The target is a phosphohydrolase from Eubacteriales, or possibly one domain of it: MSIAVYSAQQTQQLFDLFSAMTDYYAGDPARINHFVKVHAYARQIGLAEQLDADTLFLLEAAALTHDIGIREAERLYGQCGGKLQERLGPPEAQKMLDSLGFAPDVTERVCFLIAHHHTLDGVDALDWRILLEADFLVNMIEEGMKAEAIQCGREKIFRTRMGLRLMERLTEKKCNS

The starting design is a 63-residue minibinder: QKAREKIIKEYVKEYKEAKKKYKEGRKNGDDKNRRRNRRRVMHFSFTLKLYISEEELKRRLAQ

Structure prediction before any mutation:
Amino acid sequence: MSIAVYSAQQTQQLFDLFSAMTDYYAGDPARINHFVKVHAYARQIGLAEQLDADTLFLLEAAALTHDIGIREAERLYGQCGGKLQERLGPPEAQKMLDSLGFAPDVTERVCFLIAHHHTLDGVDALDWRILLEADFLVNMIEEGMKAEAIQCGREKIFRTRMGLRLMERLTEKKCNS
Amino acid sequence: QKAREKIIKEYVKEYKEAKKKYKEGRKNGDDKNRRRNRRRVMHFSFTLKLYISEEELKRRLAQ
């Protein structure tokens, strides 16, 4: 097994994207901490699934930016529904990624992932799968999901070995000993 | 089936309540309440997708 290695440019772009996203959500620590955690899980799962470097790179960018549509949904419509986020996120991500020098084909795929990050049917690519898994891992803990709903999510969303392992560790009950 | 329907109805109730509180927080400038309920709206909306289609959710919300 080999671990993906980024170019210096890719490494700098992810650093800059992280900074831009924390600026974008300045004053909203729950939102910042959420995308930081999703990014960490998505990267870990992507590495375990042996994604090539270019696919892992765009997955990391998508994980950092997947919630970018929330601010515009609230600003324009006073709403926060998933379909609205999927519609409003891609234009915001496009502008941010373009300003940071991301290649057009990378930006196109990141925008696709953002447009489908609340879409559970028709998942036909590993990068899309991993993003859904990573987001679910964070949400199930942050929102205190009941065990029954977590089981539904496991069955409907999870297909990767690492994603399932992480879910097990996060939901493992401690023994009183 | 009957246990599943009960769970769905509970999540629909939580979703409706969270939407109401989110709108209230926006109108009265209560940023803490607004942000909390924004998360709850997103959470319950997503959780319901584990059980029912988006079309079915819209149908139940129209009642």

The site combines an acidic patch (D28 and E74, near R31), a hydrophobic stretch (I70, C80), and a second hydrophobic region (L120, F136, C152, I157). Binder helix 2 spans these regions, while helix 1 reaches the target's E74, the G78–C80 loop and E148. All structures and outcomes here are computed, and none has been tested experimentally. Each variant is compared with the template, the best design up to that point.

## Variant 1: M42→W

The binder's M42, in helix 2, rests on target I70 and C80. The M42→W variant is predicted to be a much weaker binder than the template. W42 leaves both residues, contacting N139 and hydrogen bonding to H118 instead. The indole is probably too bulky for the space methionine fills.

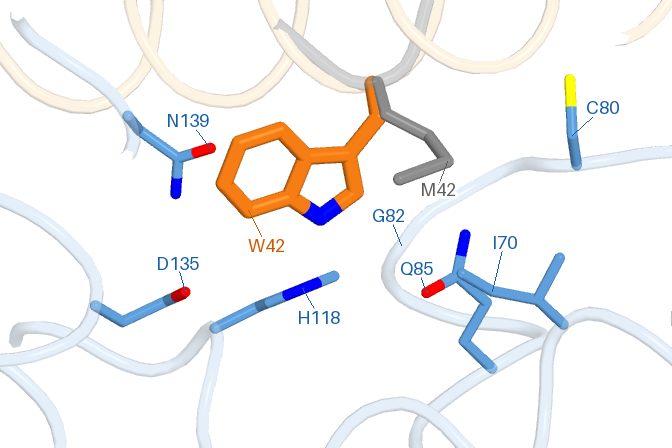
M42→W near I70, C80, H118 and N139, with the old side chain gray, the new one orange and target residues blue. Dashes in these pictures mark polar contacts in a single prediction; the text goes by what most predictions agree on, which may be fewer bonds.

## Variant 2: R35→L

R35, in helix 2, lies against target D28 and hydrogen bonds to the G27 backbone. The predicted effect of R35→L on binding is an improvement, and this variant becomes the template. L35 keeps the D28 contact without the hydrogen bond. Leucine may favor the helix while thinning a crowded cluster of binder arginines.

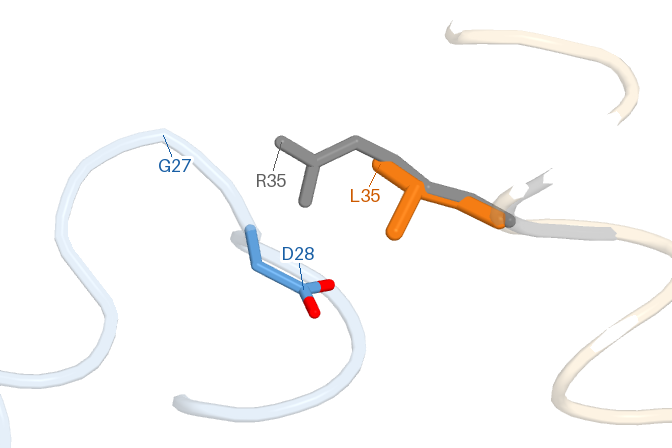
R35→L beside target G27 and D28.

## Variant 3: Y11→W

Y11, in helix 1, only grazes target K146 and A149. The modelled grip of the Y11→W variant loosens sharply. W11 merely brushes A149, and binder T47 gains contact with target M145. These small shifts do not explain the loss, though the larger ring may fit poorly between the binder's helices.

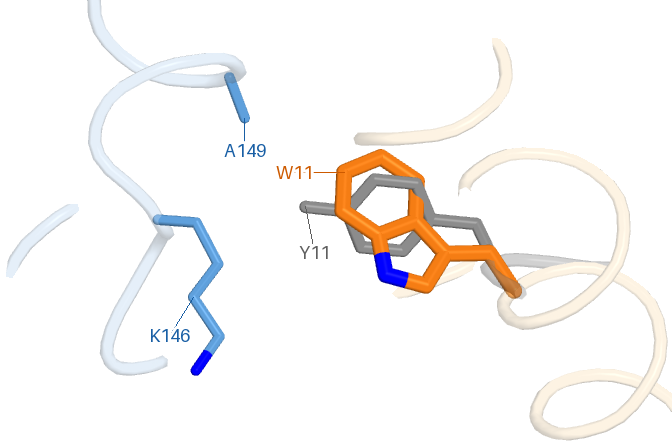
Y11→W with target K146 and A149.

## Variant 4: R38→Q

R38, in helix 2, forms salt bridges with target D28 and E74 and touches I70 and C80, but also lies near the positively charged R31. The R38→Q variant is predicted to be a stronger binder and becomes the template. Q38 retains I70 and C80, and binder M42 now reaches target Q85. Relief from R31 repulsion plausibly outweighs the lost salt bridges.

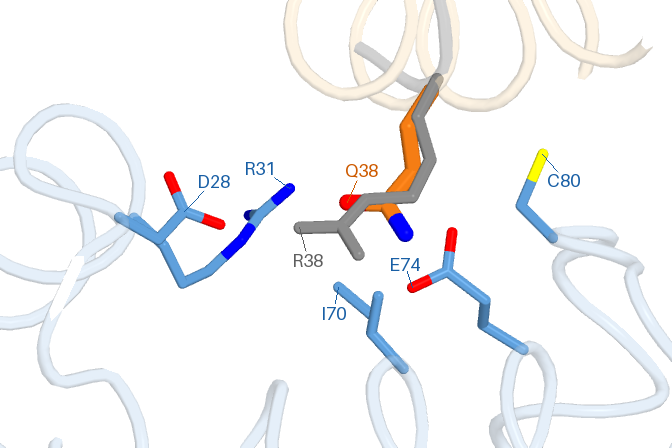
R38→Q among target D28, R31, I70, E74 and C80.

## Variant 5: L35→R/R39→F/L50→A/Y51→I

In helix 2, L35 touches target D28, R39 touches A30, and L50 covers C152 and G153. Y51 contacts C152 and hydrogen bonds to E148. The computed effect on binding is a reduction. R35 regains the G27 bond, F39 meets A30, R31 and E142, and I51 meets A149 and C152. A50 hardly reaches the target, and binder F46 loses L120. Thinner hydrophobic contact and the reversal at position 35 may both contribute, but cannot be separated.

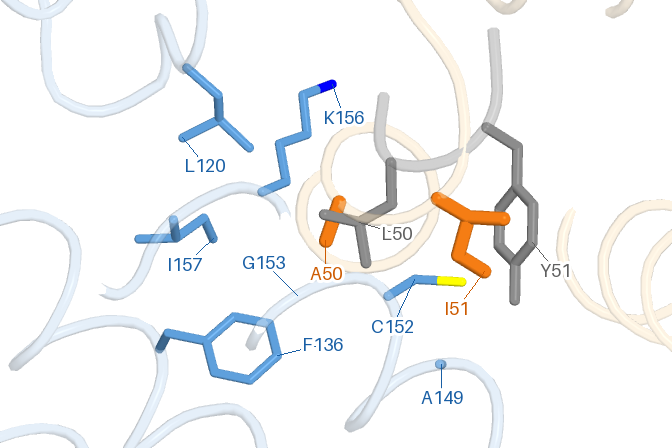
L50→A and Y51→I near target L120, F136, A149, C152 and G153.

## Variant 6: Y22→K/R39→M/V41→Y/M42→I

Y22, in helix 1, hydrogen bonds to target E74 and lies along Q79 and C80. R39 touches A30, V41 touches C80, and M42 meets I70 and Q85. The predicted grip of this variant loosens greatly. Its placement on the target is too uncertain to assign contacts. Losing the Y22 ring or crowding C80 with Y41 could be responsible, but neither is tested alone.

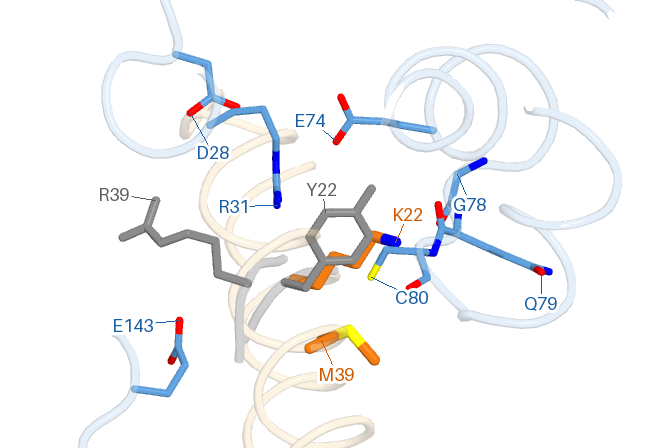
Y22→K and R39→M laid onto the earlier design's pose, near target D28, R31, E74, Q79 and C80.

## Variant 7: Y51→F

Y51 contacts target E148 and C152 and hydrogen bonds to the former. The Y51→F variant is predicted to be an equivalent binder, so the template stays. F51 sits on A149 and C152, while binder E10 and Y11 engage target K146. The hydroxyl appears dispensable, or the new contacts offset its loss.

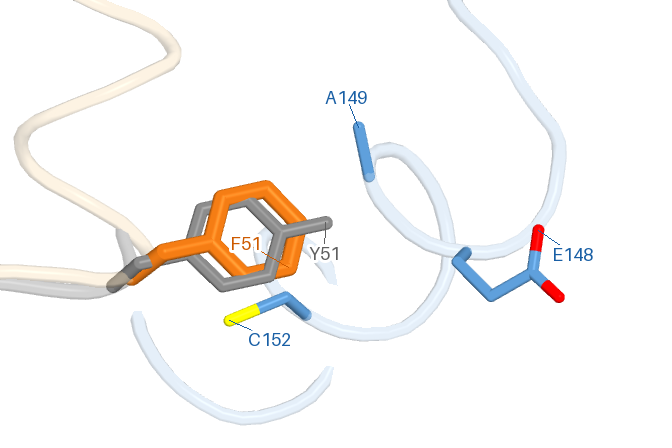
Y51→F with target E148, A149 and C152.

## Variant 8: E14→L/N33→E/M42→I/H43→V

E14 in helix 1 and N33 in helix 2 make no lasting contact with the target. M42 touches I70 and Q85, and H43 touches E143 and M145. The predicted effect on binding is an improvement, and all four mutations enter the template.

I42 meets I70, C80 and Q85, while V43 meets N139 and E143. Binder E10 and Y11 engage target K146, Y11 through a backbone hydrogen bond, and L50 loses C152. Compact branched side chains may fit the central surface better, while L14 and E33, still away from the target, may stabilize the binder. No single mutation can be credited.

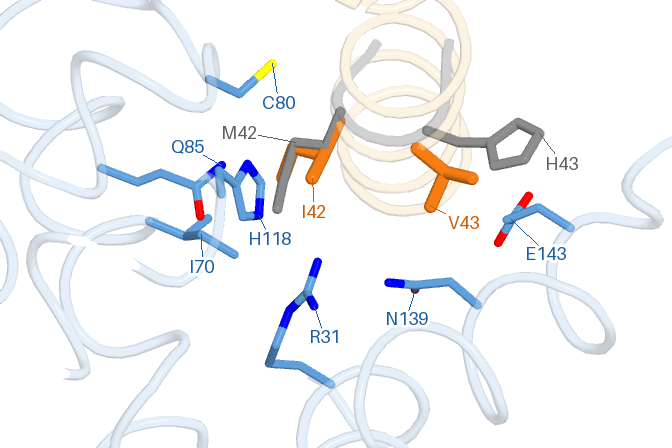
M42→I and H43→V facing target I70, C80, Q85, N139 and E143.

## Variant 9: Q38→E

Q38 rests on target I70 and C80. The modelled grip of the Q38→E variant loosens. E38 keeps these contacts and forms a salt bridge with R31, but brings negative charge near E74, against which binder Y22 no longer rests. With charges of both signs nearby, either an arginine or a glutamate at 38 probably meets repulsion.

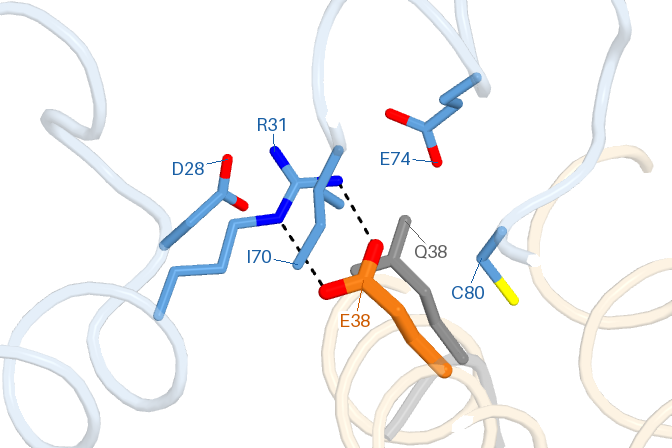
Q38→E among target D28, R31, I70, E74 and C80.

## Variant 10: Y51→F

In the current template, Y51 lies on target A149 and C152, without its earlier bond to E148. The Y51→F variant is again predicted to be an equivalent binder and is not retained. F51 keeps the same partners, and binder L50 gains F136 and C152. The ring seems sufficient without its hydroxyl.

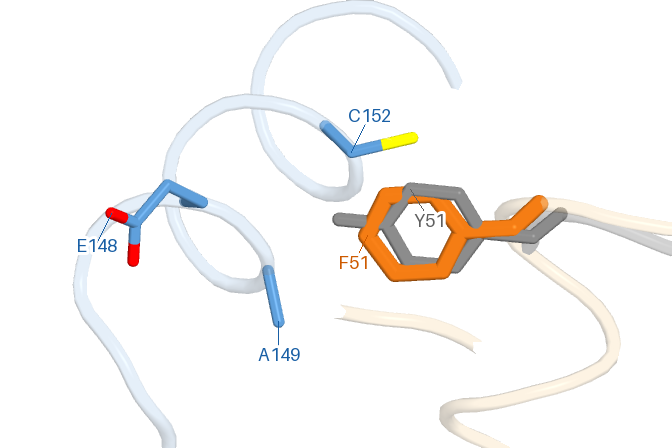
Y51→F beside target E148, A149 and C152.

## Variant 11: E54→D

E54, in helix 3, touches target K83. The computed effect of E54→D on binding is neutral, leaving the template unchanged. The shorter D54 keeps the charge but scarcely reaches K83, suggesting that close contact here contributes little.

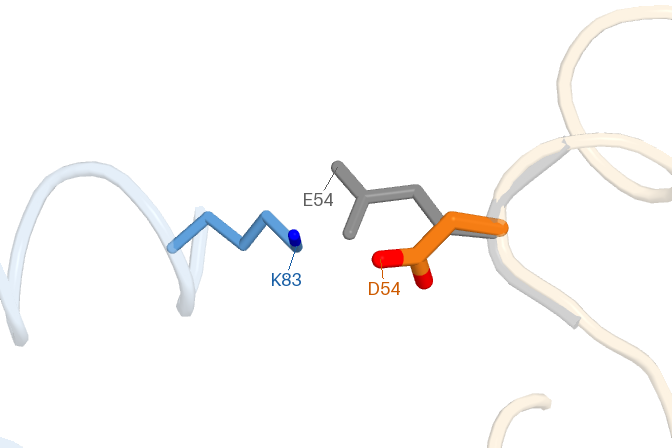
E54→D next to target K83.

## Variant 12: T47→V

T47, in helix 2, skims target M145 and A149. The predicted grip of the T47→V variant neither tightens nor loosens, and T47 stays. V47 settles against M145, while binder R36 loses its salt bridge with target E143. The two changes may cancel, or both may be minor.

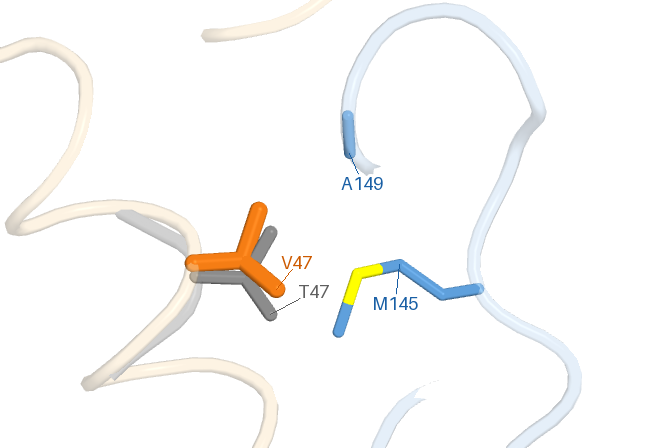
T47→V with target M145 and A149.

## Variant 13: R34→E

R34, in helix 2, lies against target E74 and forms a salt bridge with it. The R34→E variant is predicted to be a weaker binder. E34 places its negative charge close to E74, which now pairs with binder R26. That substitute bridge apparently cannot make up for turning attraction into repulsion.

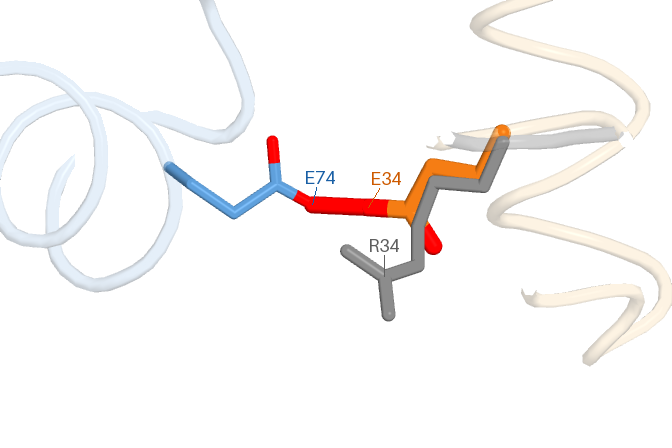
R34→E facing target E74.

## Variant 14: R40→K

R40, in helix 2, has only marginal contact with target E143. The modelled effect of R40→K on binding is neutral, and the template is kept. K40 is equally peripheral and preserves the charge. The R36–E143 salt bridge disappears again, suggesting that it matters little.

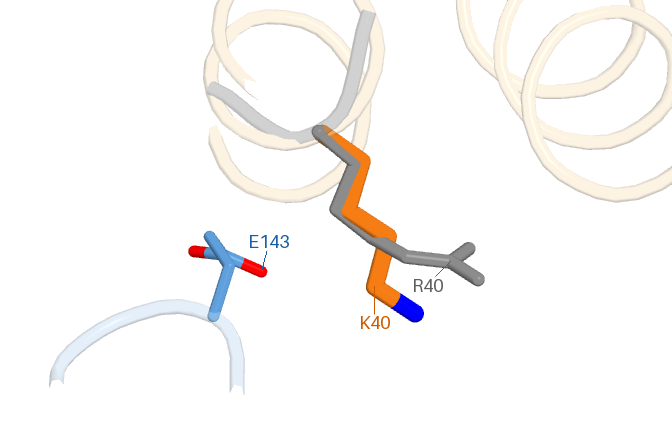
R40→K near target E143.

## Variant 15: Q38→L

The template's Q38 touches target I70 and C80. The predicted grip of the Q38→L variant neither tightens nor loosens, so Q38 remains. L38 keeps only I70. Binder Y22 and V41 lose C80 and I42 loses Q85, while Y22 gains G78. Across the variants at 38, absence of charge appears to matter more than polarity.

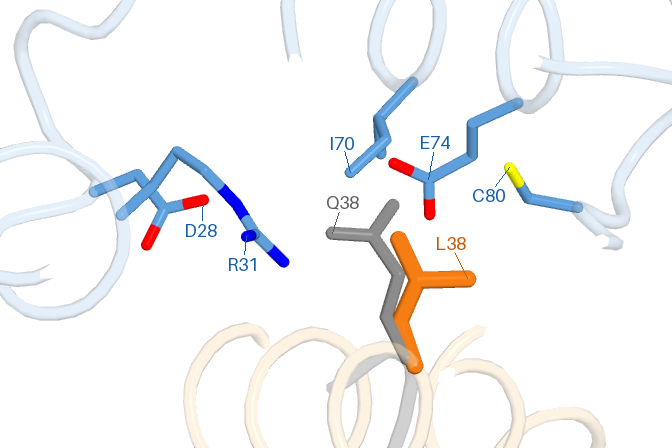
Q38→L among target D28, R31, I70, E74 and C80.

## Variant 16: Y22→T/R36→Y/R40→Y/T47→I

Y22 hydrogen bonds to target E74 and contacts Q79 and C80, while R36 forms a salt bridge with E143. R40 grazes E143, and T47 grazes M145 and A149. This variant is predicted to be a much weaker binder. No reliable binding arrangement emerges, so its contacts are unknown. As in variant 6, Y22 is replaced, which suggests a role for it without isolating one.

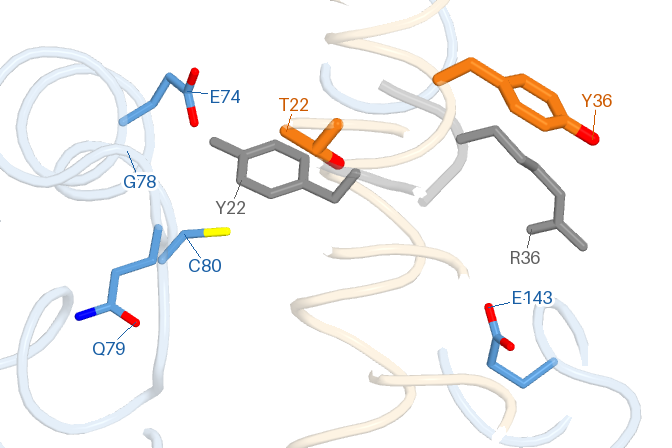
Y22→T and R36→Y with target E74, G78, Q79, C80 and E143.

## What the target wants

The best design is variant 8, which carries E14→L/N33→E/R35→L/R38→Q/M42→I/H43→V: QKAREKIIKEYVKLYKEAKKKYKEGRKNGDDKERLRNQRRVIVFSFTLKLYISEEELKRRLAQ

It is predicted to bind much more strongly than the starting design, and its interface is modelled with confidence.

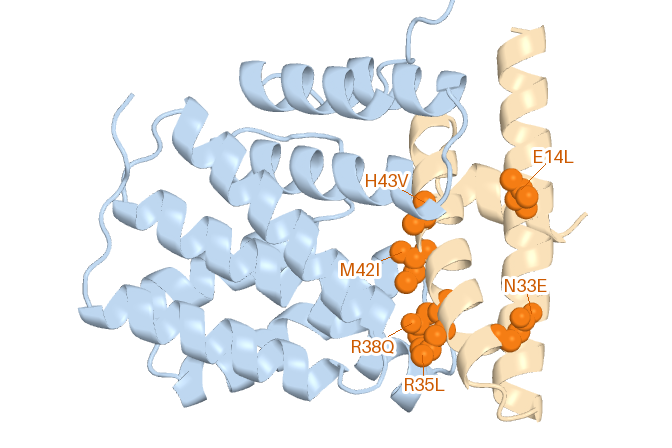
The final complex, with the target pale blue, the binder pale orange and side chains that differ from the start as orange spheres.

Binder helix 2 carries most of the interface. At the target's charged patch, the predictions favor arginine at 34 opposite E74, leucine over arginine at 35, and an uncharged glutamine or leucine at 38. Over I70 and C80, they favor a medium-sized hydrophobic residue at 42, with I42 and V43 supported only as part of a group with L14 and E33.

F46 and L50 cover the second hydrophobic region, although neither is mutated alone. Position 51 accepts tyrosine or phenylalanine against A149 and C152. In helix 1, the predictions favor keeping Y11 by K146 and, less directly, Y22 by E74 and C80. Conservative mutations at 40, 47 and 54 make little predicted difference. They argue against tryptophan at 11 or 42, glutamate at 34, and a charge of either sign at 38.